Editing an antibody against VapC

The starting design is an antibody Fv that sits across several helices and a loop of the ribonuclease VapC from Devosia. All structures and binding effects here are computed predictions, not laboratory measurements.

Target: MSGFLIDTNVVSETRKRNASPAAMDYLSRLESEHTYISVLTLGELRRGVVAKQATDKIMAAEFQSWLDDIEREYVGRTLTITAEIAHRWGEITSDRTRPVVDSLIAATAIVHGLTVVTRNVRDYQTLGIPVINPWN

Starting design: VH: EVQLLESGGGLEQPGGSLRLSCVVSGFPLRDHGMNWVRQAPGKGLEWVAIILHIFGSKYHADSVKGRFTISRDDSKNTLFLQMNNLRAEDTAVYYCTTLITTDDGEYEDFWGQGTLVTVSS VL: DIVMTQSPLSLPVSPGEPASISCRSTQSLEYDDYNNLDWYLQKPGQSPQLLIYLASNRASGVPDRFSGSGSGTYFTLKISRVEAEDFGVYYCVQDLYLSYTFGQGTKLEIK

Modelled complex:
Amino acid sequence: MSGFLIDTNVVSETRKRNASPAAMDYLSRLESEHTYISVLTLGELRRGVVAKQATDKIMAAEFQSWLDDIEREYVGRTLTITAEIAHRWGEITSDRTRPVVDSLIAATAIVHGLTVVTRNVRDYQTLGIPVINPWN
Amino acid sequence: EVQLLESGGGLEQPGGSLRLSCVVSGFPLRDHGMNWVRQAPGKGLEWVAIILHIFGSKYHADSVKGRFTISRDDSKNTLFLQMNNLRAEDTAVYYCTTLITTDDGEYEDFWGQGTLVTVSS
Amino acid sequence: DIVMTQSPLSLPVSPGEPASISCRSTQSLEYDDYNNLDWYLQKPGQSPQLLIYLASNRASGVPDRFSGSGSGTYFTLKISRVEAEDFGVYYCVQDLYLSYTFGQGTKLEIK
Repeated sequence: MSGFLIDTNVVSETRKRNASPAAMDYLSRLESEHTYISVLTLGELRRGVVAKQATDKIMAAEFQSWLDDIEREYVGRTLTITAEIAHRWGEITSDRTRPVVDSLIAATAIVHGLTVVTRNVRDYQTLGIPVINPWN
Repeated sequence: EVQLLESGGGLEQPGGSLRLSCVVSGFPLRDHGMNWVRQAPGKGLEWVAIILHIFGSKYHADSVKGRFTISRDDSKNTLFLQMNNLRAEDTAVYYCTTLITTDDGEYEDFWGQGTLVTVSS
Repeated sequence: DIVMTQSPLSLPVSPGEPASISCRSTQSLEYDDYNNLDWYLQKPGQSPQLLIYLASNRASGVPDRFSGSGSGTYFTLKISRVEAEDFGVYYCVQDLYLSYTFGQGTKLEIK
């Protein structure tokens, strides 16, 4: 085990002024060069920004500025969906329909040998990968 | 015991620069959003800047944007405010402050005692 | 730009009397069923201290004579019986956005 794949809900927590103390303490103890995000996490966060633009332009602008900082932080540590990951995704989802984004993130973690850091441990437990909930 | 200790205030001329420091003890400042808030003599409170926990995203009030920069040194547990191109309206007591959520979900605030910045010709 | 307007700006009161201070914002402070409005007290010569967070929750160590209420754009801080240590300037603040906006302050002073 050489690194951590930080799920969208954990990355999102860092935008909150009043973030979970446990989650922030856990993240702050990780070596930053050993943390990764999926390119799909950038997509999920951008979707949130666009949705907020319709209801609150000030908050959407703050959210976008934060997302720009995340993208800058993770230059070189943002994992793309490769053919190898797509093949692994096909293998781990062959038994039933699963949520596509979550299962692609799981496949990314498998291929790269990463531990998933997420609030939603149940989304990953049945796929046999290491998972940590930093809220605990 | 938590303490926030500001320093670096003083008298400066318009166009000059100052760097404020806030030394934090009792918690790792990287774990929390850290703010500068100022109060001009006889006036109310005005937010100046925030640096968010972990990734250090920074936001500044429009009145100081482009002139002031918030930063931190996690190894020294110290918050900074670099103040450039000072103006008379920047004259104020400057506080470092944070709001911490406890494990049981309550809020606890911490403020320094403030450091006075005076900008006059 | 959110504007926070407090009323009254000065409130003379005798110890033992109730006090009520209002705060109005130019837009709703509600997000995810929370109202992002806090109240602070600054006693003479001191740094501010938190009294009420998320409109209605008392901060640790704050006496139960302090209560906050309201939602959306209109909020109230009430003191059921003013004590000597309650005199000072009260500020509401929106923290819906990362850029805080404070009200002008309400000076609670001895009548």

Numbering is sequential along each chain. Antibody residues are marked heavy or light; unmarked residues are the target's. CDR-H2 lies against the helices around Thr14, Met24 and Ile70, CDR-H3 meets the loop at Asn18, and CDR-L3 spans Arg17 and the stretch from Asp56 to Glu62. This design is the first running best.

1. Q: Heavy Asp31 hydrogen-bonds to Ser28 near the like-charged Asp25, heavy Phe55 nestles among Thr14, Ile70, Glu73 and Tyr74, and light Tyr100 hydrogen-bonds to Arg17. What's the likely effect of heavy D31R and F55N with light Y100T? A: A large loss in predicted binding. No reliable complex emerges. Removing the aromatic rings may cost more than relieving charge repulsion returns.

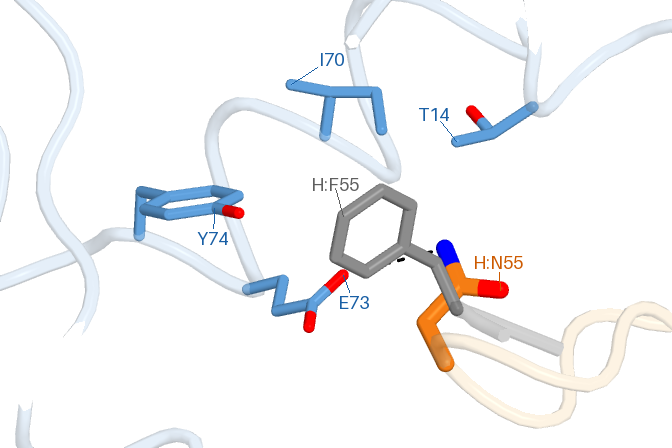
Heavy F55N beside Thr14, Ile70, Glu73 and Tyr74, with the old side chain gray, the new one orange and target residues blue. Dashes in these pictures mark polar contacts in a single prediction; the text goes by what most predictions agree on, which may be fewer bonds.

2. Q: Heavy Arg30 grazes Ser28, light Leu98 lies against Arg17 and Glu62, and light Tyr100 holds Arg17. Could heavy R30W with light L98R and Y100K boost predicted binding? A: No, it is expected to reduce binding sharply. The mutant cannot be placed with confidence; its new positive charges may repel Arg17.

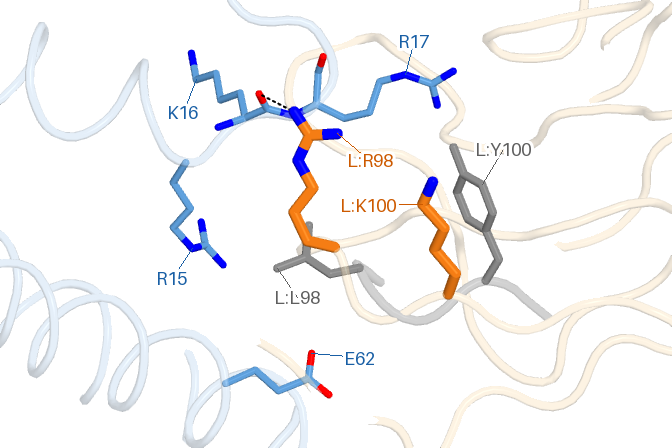
Light L98R and Y100K beside Arg15, Lys16, Arg17 and Glu62.

3. Q: Heavy Arg30 and heavy Ile50 brush Ser28 and Arg17 respectively, while heavy Asp31 hydrogen-bonds to Ser28. Is binding lost with heavy R30K, D31I and I50Y? A: Yes, predicted binding declines steeply. The new contacts are uncertain, but isoleucine cannot keep the side-chain hydrogen bond, and tyrosine may crowd Arg17.

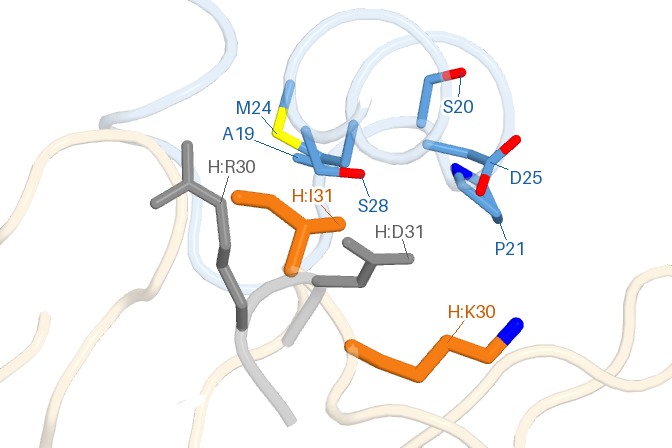
Heavy D31I and R30K, overlaid on the earlier design's pose, near Met24, Asp25 and Ser28.

4. Q: Heavy Phe55 fills the patch by Ile70 and Tyr74, and heavy Thr101 skims Asn18 and Pro21. What verdict describes the predicted binding consequence of heavy F55L and T101Y? A: Decline. The drop is large and leaves no dependable pose. The patch may need a ring, or tyrosine may be too bulky beside the loop.

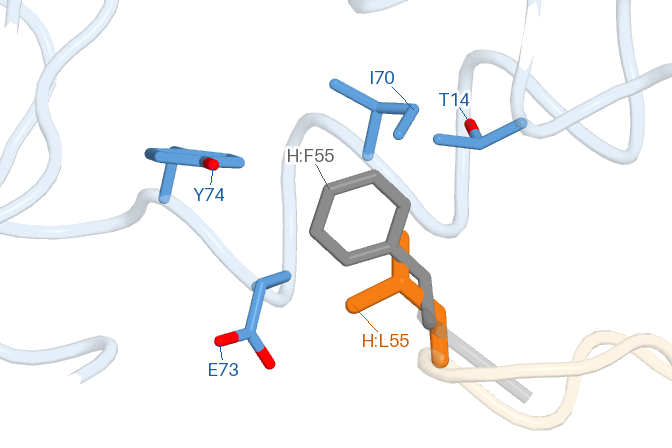
Heavy F55L beside Thr14, Ile70, Glu73 and Tyr74.

5. Q: Heavy Ser57 hydrogen-bonds to Asp69, and the backbone of light Leu98 to Arg17 and Glu62. Would heavy S57G with light L98F be worth keeping? A: No, modelled binding declines greatly. The mutant finds no settled position. Glycine gives up the Asp69 bond and may loosen CDR-H2, though either edit could be responsible.

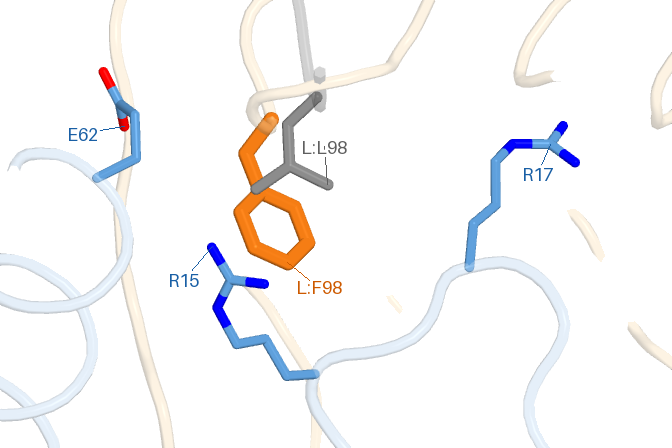
Light L98F beside Arg15, Arg17 and Glu62.

6. Q: Heavy Tyr107 hydrogen-bonds to Asn18, light Tyr31 rests on Met59, and light Leu98 on Arg17 and Glu62. Up, down or flat: predicted binding after heavy Y107L with light Y31F and L98D? A: Far down. There is no trustworthy structure to read, but aspartate plausibly repels Glu62.

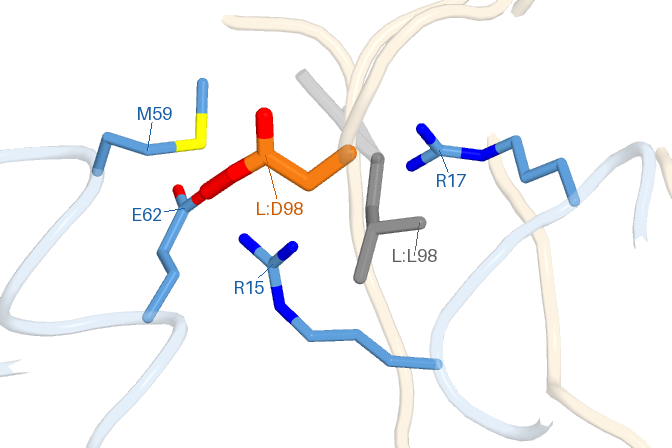
Light L98D beside Arg15, Arg17, Met59 and Glu62.

7. Q: Heavy Asp103 just reaches Pro21, while light Tyr97 hydrogen-bonds to Asp56 and lies along Ile58, Met59 and Glu62. What's the likely effect of heavy D103E with light Y97W? A: A severe loss in computed binding. The placement is unreliable. Tryptophan may be too broad for this spot, or poorly angled toward Asp56.

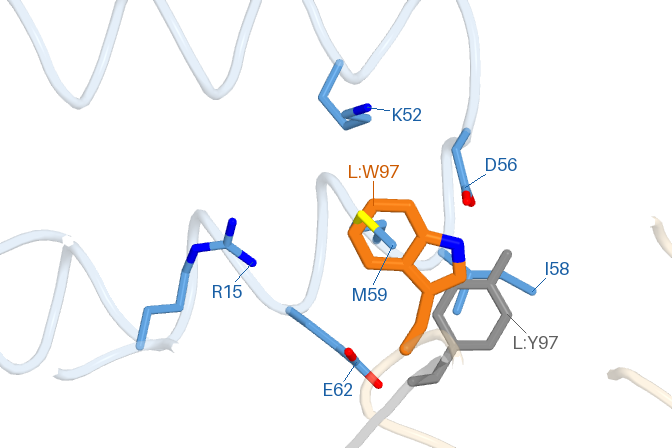
Light Y97W, overlaid on the earlier design's pose, near Asp56, Ile58, Met59 and Glu62.

8. Q: Heavy Ser57 hydrogen-bonds to Asp69, heavy Thr101 skims Asn18 and Pro21, and light Tyr97 engages Asp56 and its neighbours. Could heavy S57N and T101M with light Y97V boost modelled binding? A: No, it is predicted to weaken binding greatly. No convincing complex forms. One possible cause is that valine offers neither a ring nor a hydrogen-bonding side chain.

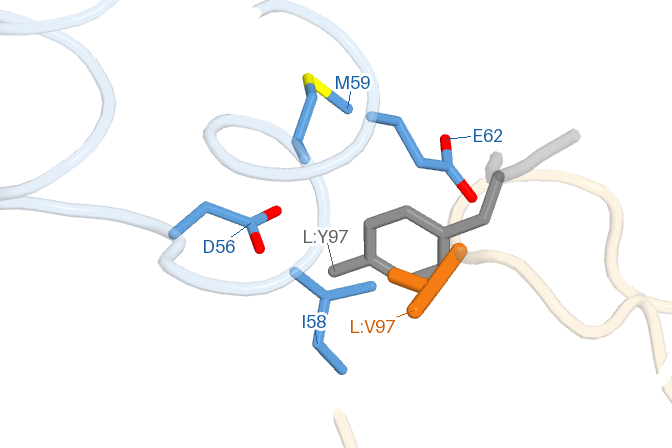
Light Y97V, overlaid on the earlier design's pose, near Asp56, Ile58, Met59 and Glu62.

9. Q: Heavy Tyr107 and light Tyr97 hydrogen-bond to Asn18 and Asp56 respectively. Is binding lost with heavy Y107F and light Y97H? A: No, a gain is predicted, and both edits enter the running best. Heavy Phe107 stays against Asn18 without the bond. Light His97 keeps Asp56, Ile58 and Met59 but releases Glu62 and a backbone bond to Arg17. Arg17 leaves light Leu98 and forms a salt bridge with light Asp95, while new hydrogen bonds join heavy Thr101 to Asn18 and light Gln27 to Asp56. Smaller rings may let these polar partners meet.

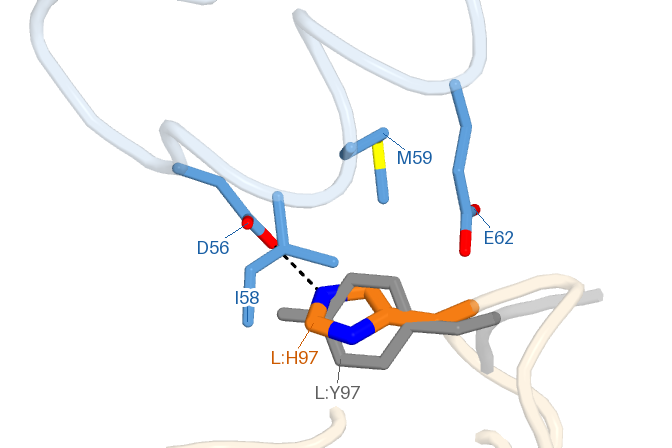
Light Y97H beside Asp56, Ile58, Met59 and Glu62.

10. Q: Heavy Leu99 grazes Arg17, heavy Thr101 hydrogen-bonds to the Asn18 backbone, and light Leu98 rests on Glu62. What is predicted for binding after heavy L99M and T101V with light L98N? A: Decline. It is steep, and the pose is uncertain. Losing threonine's hydroxyl or leucine's nonpolar surface could contribute.

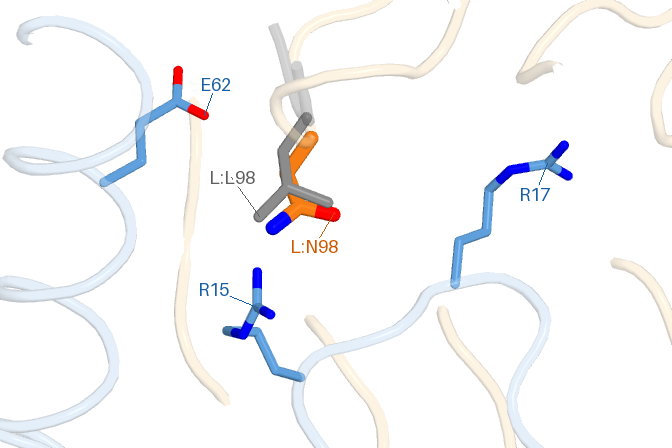
Light L98N beside Arg15, Arg17 and Glu62.

11. Q: Heavy Gly33 scarcely meets Arg17, light Asp95 forms a salt bridge with it, and heavy Phe55 sits against Tyr74. Would heavy G33H and F55Y with light D95G be worth keeping? A: Yes, computed binding improves, and all three carry forward. Heavy Tyr55 retains the ring's contacts and adds a hydrogen bond to Tyr74. Heavy His33 bonds to the backbone of Arg15 and Lys16, and light Asn36 to Arg17. These gains apparently outweigh losses that include the salt bridge and heavy Thr101's bond to Asn18.

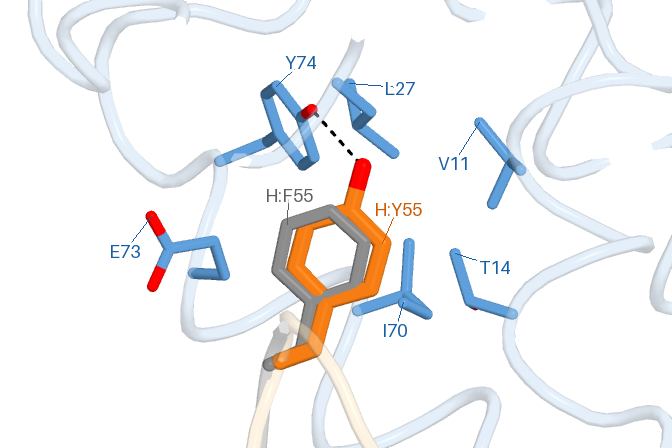
Heavy F55Y beside Thr14, Ile70, Glu73 and Tyr74.

12. Q: Heavy Leu52 brushes Thr14, Arg15 and Trp66, heavy Phe107 covers Asn18, and light Gln27 hydrogen-bonds to Asp56. Up, down or flat: expected binding after heavy L52A and F107N with light Q27H? A: Sharply down. Heavy Ala52 and light His27 make no lasting contact, and heavy Asn107 hardly reaches Asn18. Heavy Tyr59 also lets go of Ser65 and Trp66, suggesting that the loosening spreads.

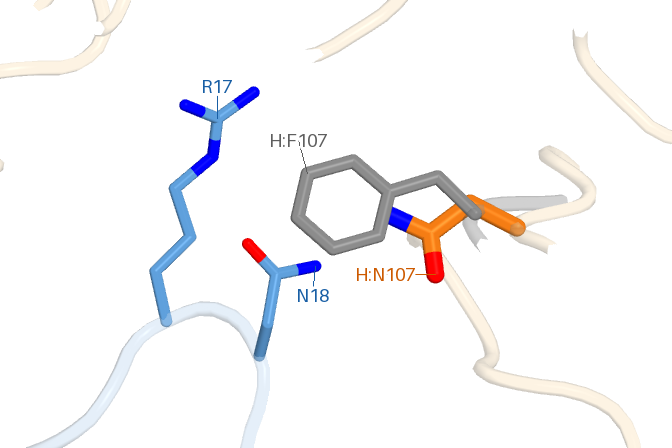
Heavy F107N beside Arg17 and Asn18.

13. Q: Heavy Arg30 now hydrogen-bonds to the Ser28 backbone, and heavy Leu99 grazes Arg17. What's the likely effect of heavy R30K and L99I? A: No real change is predicted, so neither is kept. Heavy Lys30 only brushes Ser28, heavy Ile99 stays marginal, and light Asn36 loses its bond to Arg17. The lost bonds seem to contribute little here.

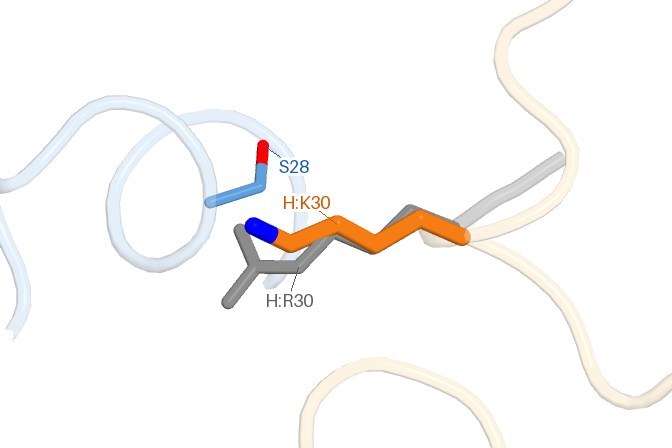
Heavy R30K beside Ser28.

14. Q: Heavy Thr101 rests on Asn18, heavy Asp103 skims Pro21, and light Leu96 meets Met59. Could heavy T101E and D103A with light L96F boost computed binding? A: No, it is predicted to reduce binding greatly. Heavy Glu101 shifts to Pro21, heavy Ala103 falls out of contact, and light Phe96 stays on Met59. A long, charged side chain may suit the loop poorly, though the contacts do not explain so large a drop.

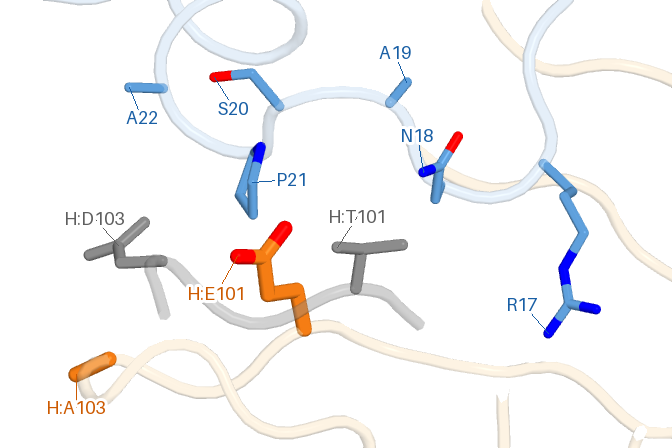
Heavy T101E and D103A beside the stretch from Arg17 to Ala22.

15. Q: Heavy Arg30 hydrogen-bonds to Ser28, heavy Tyr55 to Tyr74, and heavy Tyr59 to the backbone of Glu62 and Trp66. Is binding lost with heavy R30L, Y55W and Y59R? A: Yes, predicted binding declines. Heavy Leu30 still meets Ser28, heavy Trp55 extends to Val11, and heavy Arg59 lies on Glu62, but all those hydrogen bonds vanish. The larger ring apparently cannot compensate.

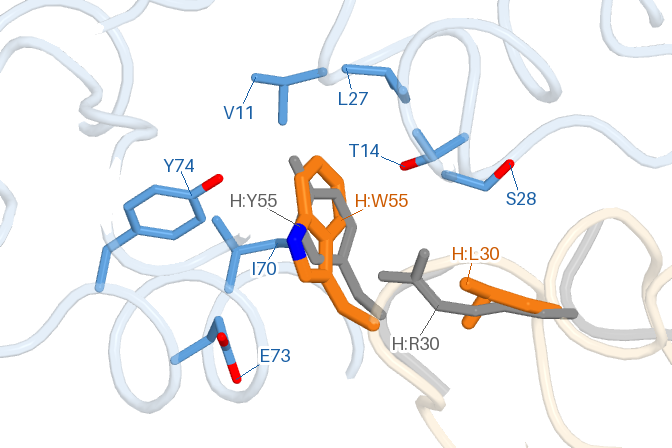
Heavy Y55W and R30L near Val11, Thr14, Ser28, Ile70 and Tyr74.

16. Q: Heavy Leu99 grazes Arg17, light Leu96 meets Met59, and light Ser99 hydrogen-bonds to Glu62. What verdict describes the expected binding change from heavy L99Q with light L96V and S99H? A: None. The mutant is about level, so the running best stands. Heavy Gln99 remains marginal and light His99 preserves the Glu62 bonds. Light Val96 draws back from Met59 and some loop contacts fade, perhaps offset by a new bond from light Tyr31 to Arg15.

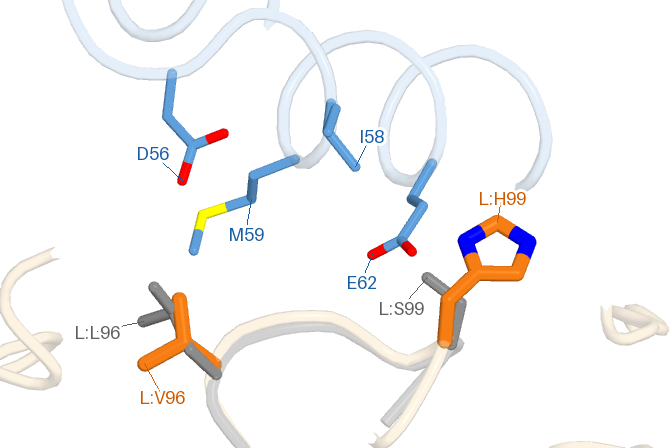
Light S99H and L96V beside Asp56, Ile58, Met59 and Glu62.

17. Q: Heavy His53 hydrogen-bonds to the Thr14 backbone and touches Met24, light Asn36 bonds to Arg17, and light Leu98 rests on Glu62. Would heavy H53A with light N36Q and L98F be worth keeping? A: Yes, modelled binding improves, making this the running best. Light Phe98 lies against Arg15, Glu62 and Phe63, light Tyr31 also reaches Phe63, and light Gln36 keeps the Arg17 bond. Heavy Ala53 only brushes Thr14, and heavy His33 loses some loop contacts. Aromatic packing may outweigh these losses. Light L98F also appears in mutant 5, so its value may depend on the accompanying edits.

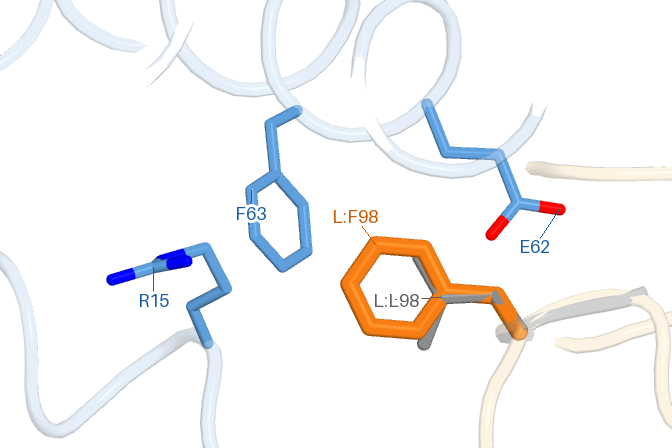
Light L98F beside Arg15, Glu62 and Phe63.

Mutant 17 is the best overall, predicted to bind far better than the start. It carries heavy G33H, H53A, F55Y and Y107F with light N36Q, D95G, Y97H and L98F.

Final design: VH: EVQLLESGGGLEQPGGSLRLSCVVSGFPLRDHHMNWVRQAPGKGLEWVAIILAIYGSKYHADSVKGRFTISRDDSKNTLFLQMNNLRAEDTAVYYCTTLITTDDGEFEDFWGQGTLVTVSS VL: DIVMTQSPLSLPVSPGEPASISCRSTQSLEYDDYNQLDWYLQKPGQSPQLLIYLASNRASGVPDRFSGSGSGTYFTLKISRVEAEDFGVYYCVQGLHFSYTFGQGTKLEIK

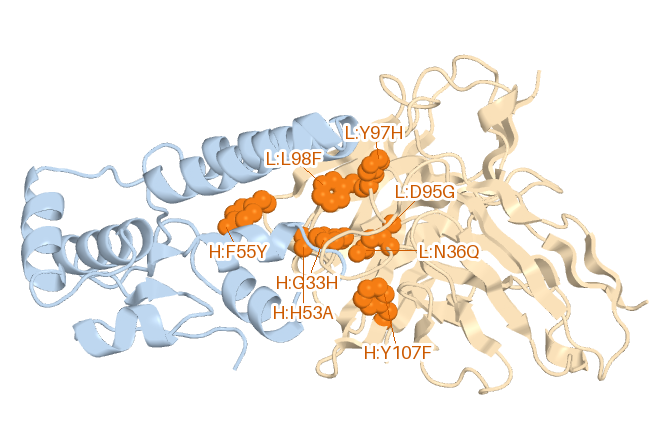
The final complex, with the target pale blue, the antibody pale orange and side chains that differ from the start as orange spheres.

Because the edits come in groups, the preference at any one position is an inference. Along the helices, the predictions favor fitted rings, often with a polar group: heavy Tyr55 by Ile70 and Tyr74, heavy Tyr59 by Glu62 and Trp66, light His97 by Asp56 and Met59, and light Phe98 by Phe63. Heavy Ile54 supplies nonpolar contact with Met24 and Leu27, and heavy Ser57 a hydroxyl for Asp69. At the loop, they favor heavy Phe107 and compact heavy Thr101 against Asn18, heavy His33 at the Lys16 backbone, and polar or acidic partners for Arg17, here light Gln36 and light Asp38.

Heavy position 99 appears tolerant. The predictions disfavor mutants that remove the ring at heavy 55 or 107, enlarge heavy 101, put tryptophan or valine at light 97, or place a charged or polar side chain at light 98.